# Designing a minibinder against a Parcubacteria cupin domain protein

The target is a cupin domain protein from the Parcubacteria group.

Target sequence: MIHVHSGETPWTERPGYSKKPLVTGDQIGAPGTLVQLLRIRPGEVADSHFHKGCTEVFYFPGEAGEWTVNGQKVHIQTGDVLVIQPGDHHTVRNSGTEDVVYIAFKVNVVEDDYFESKQA

Starting binder sequence: GFFDFFFNLSGEDFEEFAEIARELTRAMRKAQRDMRENGGFKSEEDKEEFLRALRKFADFFGRIEEEQRQQ

In silico complex, binder last:
């Protein structure tokens, strides 16, 4: 049995978003994976970036915020899944009044896999 | 809330999640190879496997949320 107390795991702050690791690949028998929570607070923007190694699978249990992937706005409804493949440039903005919180399942996790999109 | 409830799962629910996650991992790795090598899925069967894995993933969370609301 594996039990993770989400409330006892602190948020790690990054520019424009917060993250919290919940479940490792070893805990679920899927090496190279990671389950995280992501949080975008009101008024925050997770800057456009991409990954070279990992695929991210996002599940949105509530409001998802405003997503742009490879320059295209993506409409996301509650309960949707979004797959971000290596090389997909993505950004999310929370223009609302409540936290946007969603689940990220990352596959093929490698170190130093965050790359900024070109600055304007 | 929902996220606190999710990570207090019973052993049976966690094992179900783990199986779904392993299936999803295989599907995502196959999709990543297909995109890299072909610029798209190699077959409709591969695409359907990918979508099925995603549906199971989403359905798991939808079920857990519904059960929390009824408790």
């Amino acid at each position: 049995m594996i039990h993770v107390h989400s409330g006892e795991t602190p948020w790690t702050e990054r520019p424009g978003y917060s993250k919290k690791p919940l479940v490792t690949g070893d805990q679920i028998g899927a090496p190279g994976t990671l389950v995280q929570l992501l949080r975008i607070r009101p008024g925050e923007v997770a800057d456009s970036h991409f990954h070279k190694g990992c695929t991210e699978v996002f599940y949105f249990p509530g409001e998802a915020g405003e997503w742009t992937v490879n320059g295209q706005k993506v409409h996301i409804q509650t309960g949707d899944v979004l797959v971000i493949q290596p090389g997909d440039h993505h950004t999310v903005r929370n223009s609302g009044t409540e936290d946007v919180v969603y689940i990220a399942f990352k596959v093929n996790v490698v170190e130093d896999d965050y790359f900024e999109s070109k600055q304007a | 809330g929902f996220f606190d409830f999710f990570f207090n799962l019973s052993g049976e629910d966690f094992e179900e999640f783990a199986e779904i996650a392993r299936e999803l991992t295989r599907a995502m790795r196959k999709a990543q190879r297909d995109m890299r090598e072909n610029g798209g899925f190699k077959s409709e069967e591969d695409k359907e496997e990918f979508l099925r894995a995603l549906r199971k993933f989403a359905d798991f969370f939808g079920r857990i949320e519904e059960e929390q609301r009824q408790q």

All structures and binding effects here are computed, and none has been tested experimentally.

## The helices facing the target

F57→L, in the binder's helix 2, is worth a look because it is predicted to impair binding relative to the starting design, our baseline. Phenylalanine rests against target strand residues V57 and F105, whereas leucine reaches only F105. The smaller side chain probably leaves this hydrophobic patch underfilled.

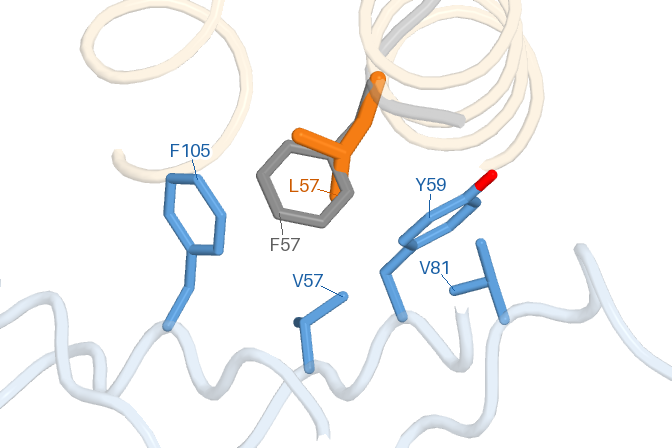
Binder F57→L near target V57 and F105, with the old side chain gray, the new one orange and target residues blue. These views use one predicted model apiece and draw its polar contacts as dashes; the description keeps to bonds found in a majority of the models.

M28→I, in helix 1, leaves the design a stronger predicted binder. Methionine contacts target T55, V57 and V107, and isoleucine keeps T55 and V107. The contacts alone don't explain the gain, though a less flexible side chain may cost less to hold in place. This design becomes the baseline.

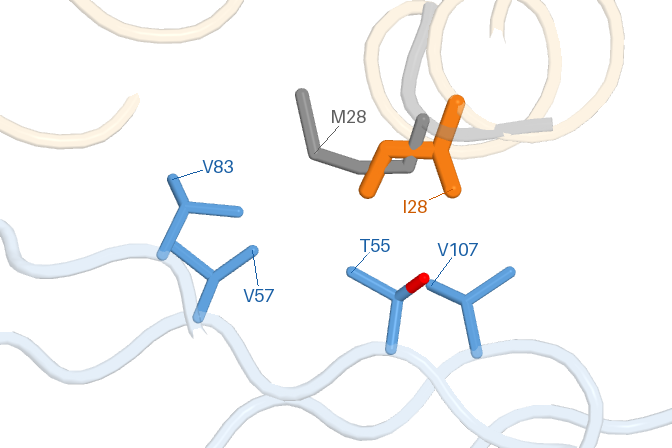
Binder M28→I near target T55, V57 and V107.

The design with A18→P, also in helix 1, is expected to bind less strongly than the baseline. Both residues touch target I28, but with proline, binder F14 loses target V23 and I28 while new contacts form at the target's N-terminus. Proline cannot donate a backbone hydrogen bond, so it may distort the helix.

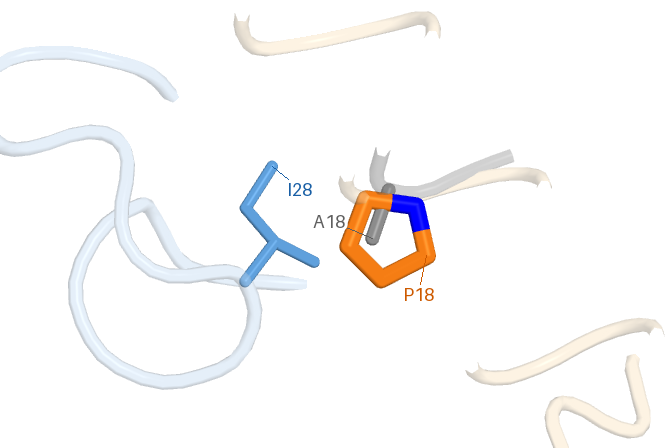
Binder A18→P beside target I28.

## The N-terminal loop and helix 2

With F7→Y in the binder's N-terminal loop, predicted binding stays about level. Phenylalanine lies against target V4, L22 and V23. Tyrosine instead contacts target H5 and S6 and makes a backbone hydrogen bond with V4, apparently an even trade. The baseline keeps F7.

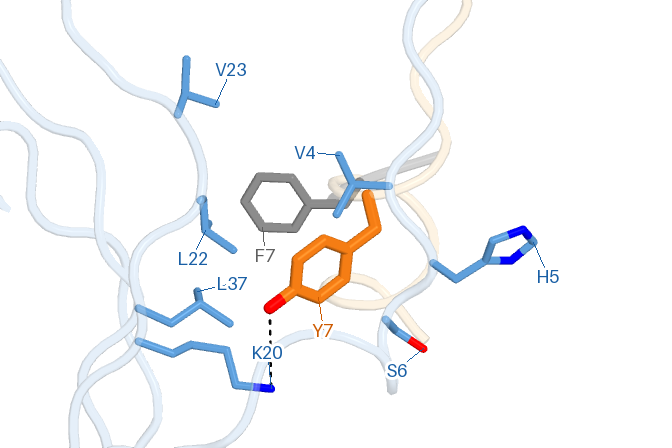
Binder F7→Y among target V4, H5, S6, L22 and V23.

Consider E65→D in helix 2, which barely moves predicted binding. Glutamate hydrogen-bonds to target Y59 and touches P61, while aspartate, one carbon shorter, holds no lasting contact. Those interactions seem to contribute little, and the baseline is unchanged.

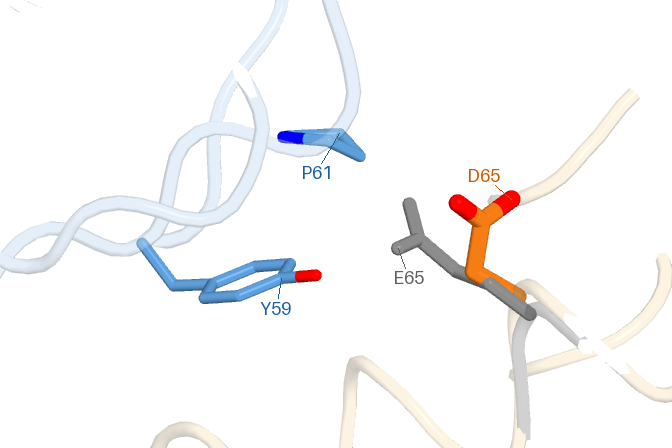
Binder E65→D near target Y59 and P61.

F57→K makes the design a far weaker predicted binder. The baseline's ring covers target V57 and F105, but the lysine design cannot be placed reliably on the target, so its contacts are unknown. Burying a charge there is likely costly. Together with the leucine result, this suggests a need for a large hydrophobic side chain.

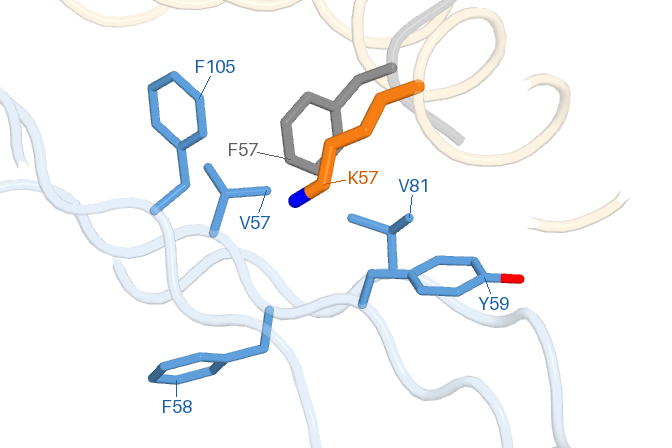
Binder F57→K near target V57, Y59 and F105.

The F7→T design is modeled to bind about as strongly as the baseline. Threonine gives up the packing against target V4, L22 and V23, but touches H5 and hydrogen-bonds through its backbone to H3 and V4. Binder F6 also picks up target V35. As with tyrosine, the loop seems able to compensate, and the mutation is not carried forward.

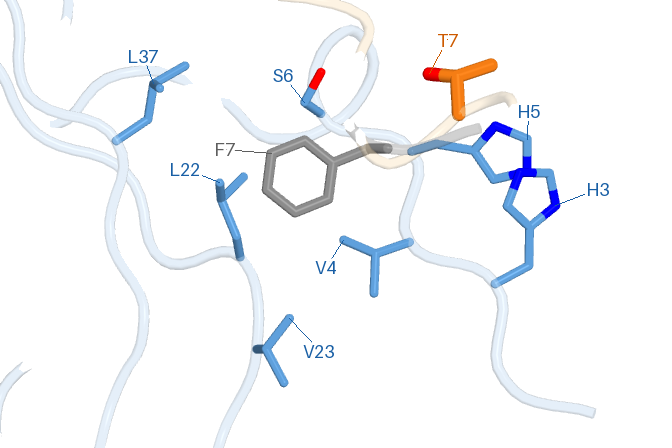
Binder F7→T among target H3, V4, H5, L22 and V23.

Predicted binding also holds roughly steady with F3→V, in the same loop. Phenylalanine contacts target L37 and V101, while valine retains only L37, and binder F7 gains a contact with target S6. The ring at position 3 appears dispensable, though the baseline stays as it is.

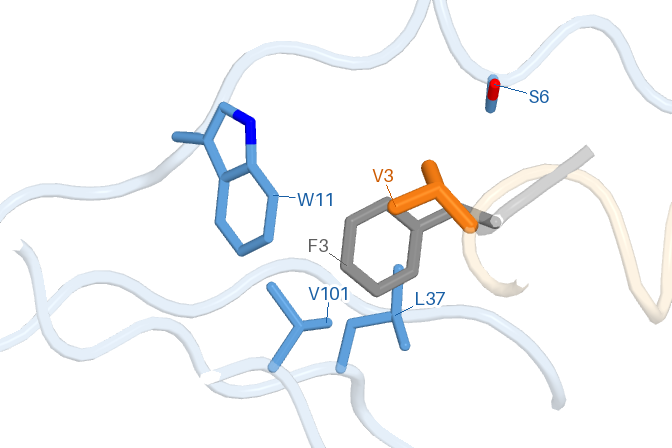
Binder F3→V near target L37 and V101.

## Polar contacts and the edges of the interface

R22→H, in helix 1, merits a look because it lowers predicted binding. Arginine hydrogen-bonds to the backbone of target I28 and lies against G29. Histidine keeps both interactions, adds a hydrogen bond to the G29 backbone and touches A30. The contacts don't account for the loss, a reminder that having more of them need not help.

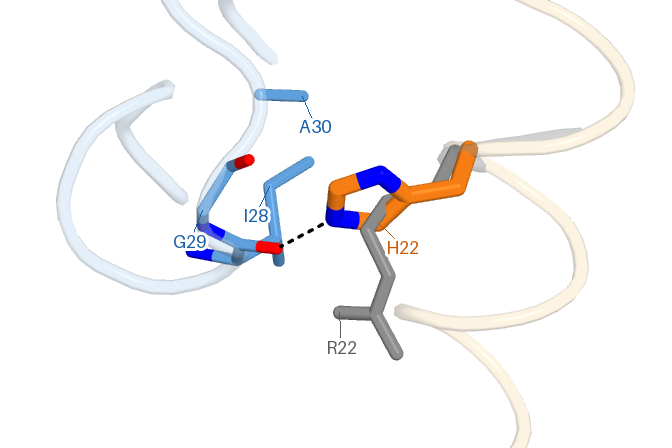
Binder R22→H beside target I28, G29 and A30.

Q32→V, further along helix 1, yields a weaker predicted binder. Glutamine hydrogen-bonds to target T55 and N108 and rests on P86. Valine only grazes T55 and P86, and its side chain cannot form hydrogen bonds, which probably explains the drop.

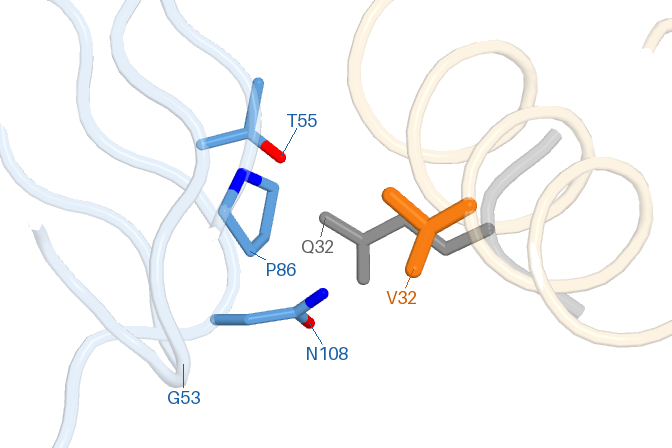
Binder Q32→V near target T55, P86 and N108.

The R22→F design is expected to bind less strongly than the baseline. Arginine's hydrogen bond to the target I28 backbone disappears, and the ring merely brushes G29 and A30. Since histidine keeps that bond and still falls short, arginine's flexibility or positive charge may be what suits this stretch of target backbone.

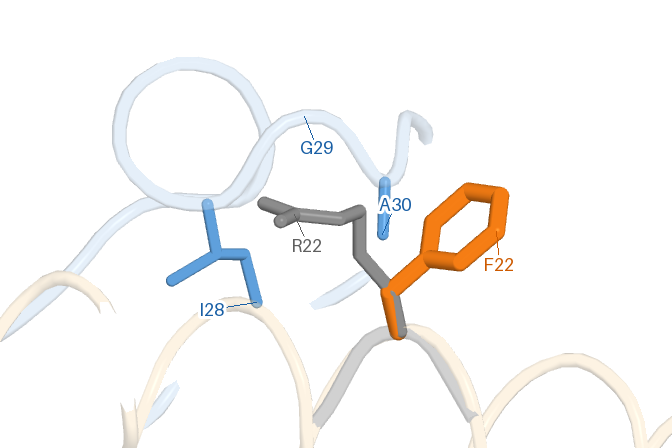
Binder R22→F beside target I28, G29 and A30.

With F3→E in the N-terminal loop, predicted binding rises. In place of packing against target L37 and V101, glutamate forms a salt bridge with K20 and a backbone hydrogen bond to S6. Nearby, binder F6 gains target V35, and binder F7 exchanges target L22 for H5. Valine brought no benefit here, so the charge pairing is a plausible cause, perhaps helped by the loop's rearrangement. This design, carrying M28→I and F3→E, becomes the baseline.

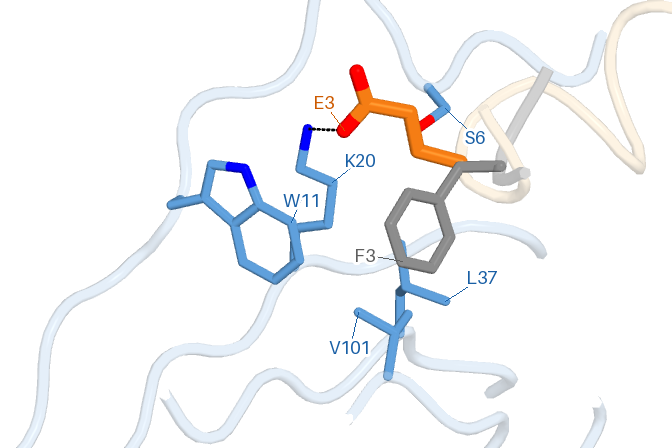
Binder F3→E among target S6, K20, L37 and V101.

## Side-chain size along the helices

Take G62→D in helix 2, which is predicted to impair binding. Glycine scarcely reaches target Y59, whereas aspartate hydrogen-bonds to it. The new contact doesn't explain the outcome, although stripping water from a carboxylate may cost more than the bond returns.

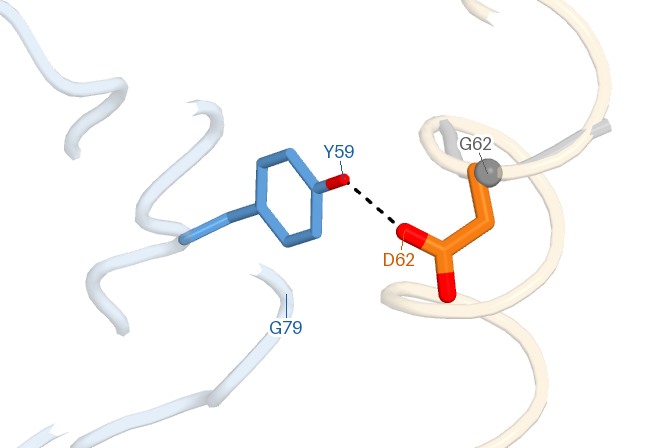
Binder G62→D near target Y59 and G79.

A21→L, in helix 1, leaves an about equally good predicted binder. Alanine touches target F105, and leucine reaches I28 as well. Binder R22 and F57 gain packing, but binder F6, F14 and F17 lose target V35, Q27 and I28, respectively. The extra bulk seems only to redistribute contacts, so the baseline keeps alanine.

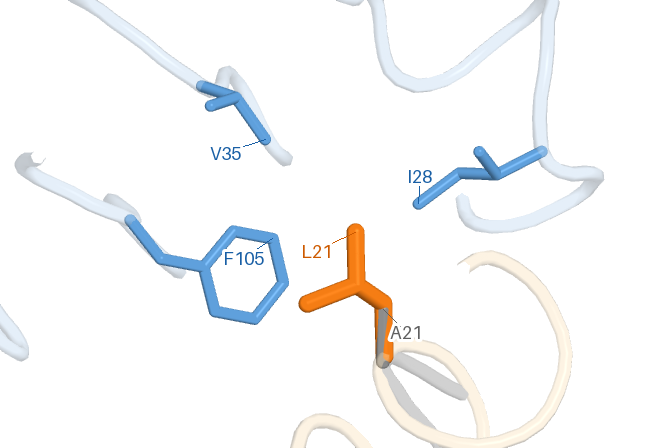
Binder A21→L near target I28, V35 and F105.

The design with L24→Y, also in helix 1, is modeled to bind far less strongly than the baseline. Tyrosine contacts target V57 and F105, just as leucine does. Elsewhere, binder F57 gains target Y59, but binder F6 loses target V23 and V35, and binder F14 loses target Q27. A larger ring with a polar hydroxyl may fit this hydrophobic site poorly and unsettle the packing farther away.

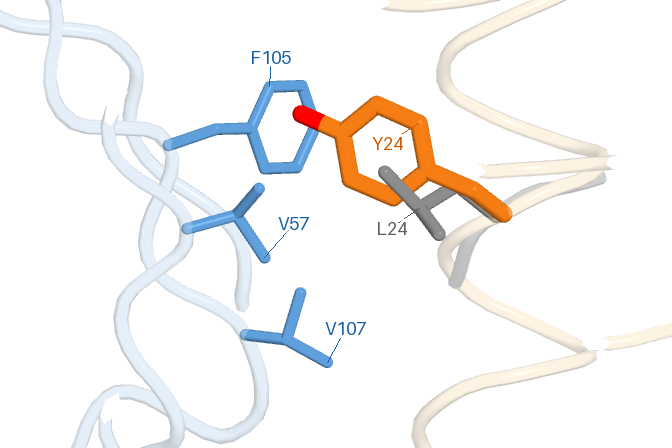
Binder L24→Y near target V57, F105 and V107.

With Q32→S, predicted binding drops. Glutamine's hydrogen bonds to target T55 and N108 give way to faint contacts, and its packing on P86 is lost. Serine is polar but short. Taken with valine, it suggests that this position needs both reach and hydrogen-bonding ability.

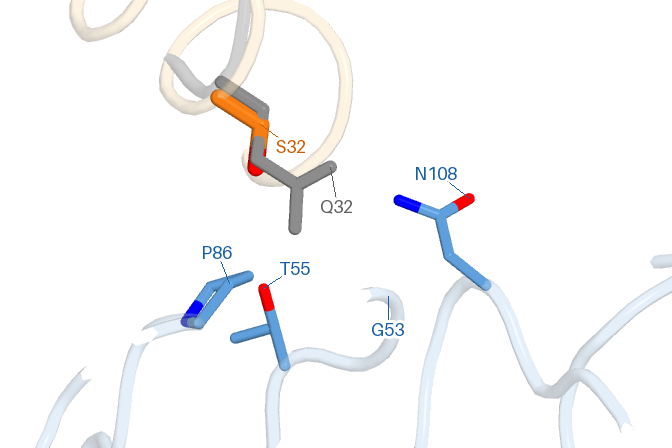
Binder Q32→S near target T55, P86 and N108.

## What this target wants from a binder

The best design combines M28→I and F3→E. It is predicted to bind far better than the starting design, and its interface is modeled with confidence.

Final binder sequence: GFEDFFFNLSGEDFEEFAEIARELTRAIRKAQRDMRENGGFKSEEDKEEFLRALRKFADFFGRIEEEQRQQ

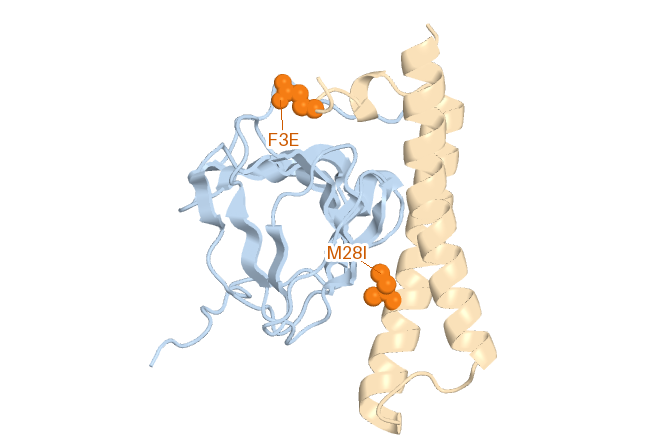
The final complex, with the target pale blue, the binder pale orange and the changed side chains E3 and I28 as orange spheres.

The predictions favor well-fitted hydrophobic side chains over the target's strands: leucine at binder 24 and phenylalanine at binder 57 against target V57 and F105, and isoleucine at binder 28 against target T55 and V107. Binder F2, F14, F17, F50, L54 and F61 extend this packing in the model, though none was varied.

Around that core, the predictions favor long polar side chains. Binder E3 pairs with target K20, binder R22 reaches the backbone of target I28, and binder Q32 bridges target T55 and N108. Binder positions 7, 21 and 65 tolerate the substitutions tried.

On the binder, the models advise against proline at 18, histidine or phenylalanine at 22, tyrosine at 24, short side chains at 32, a smaller or charged residue at 57, and aspartate at 62.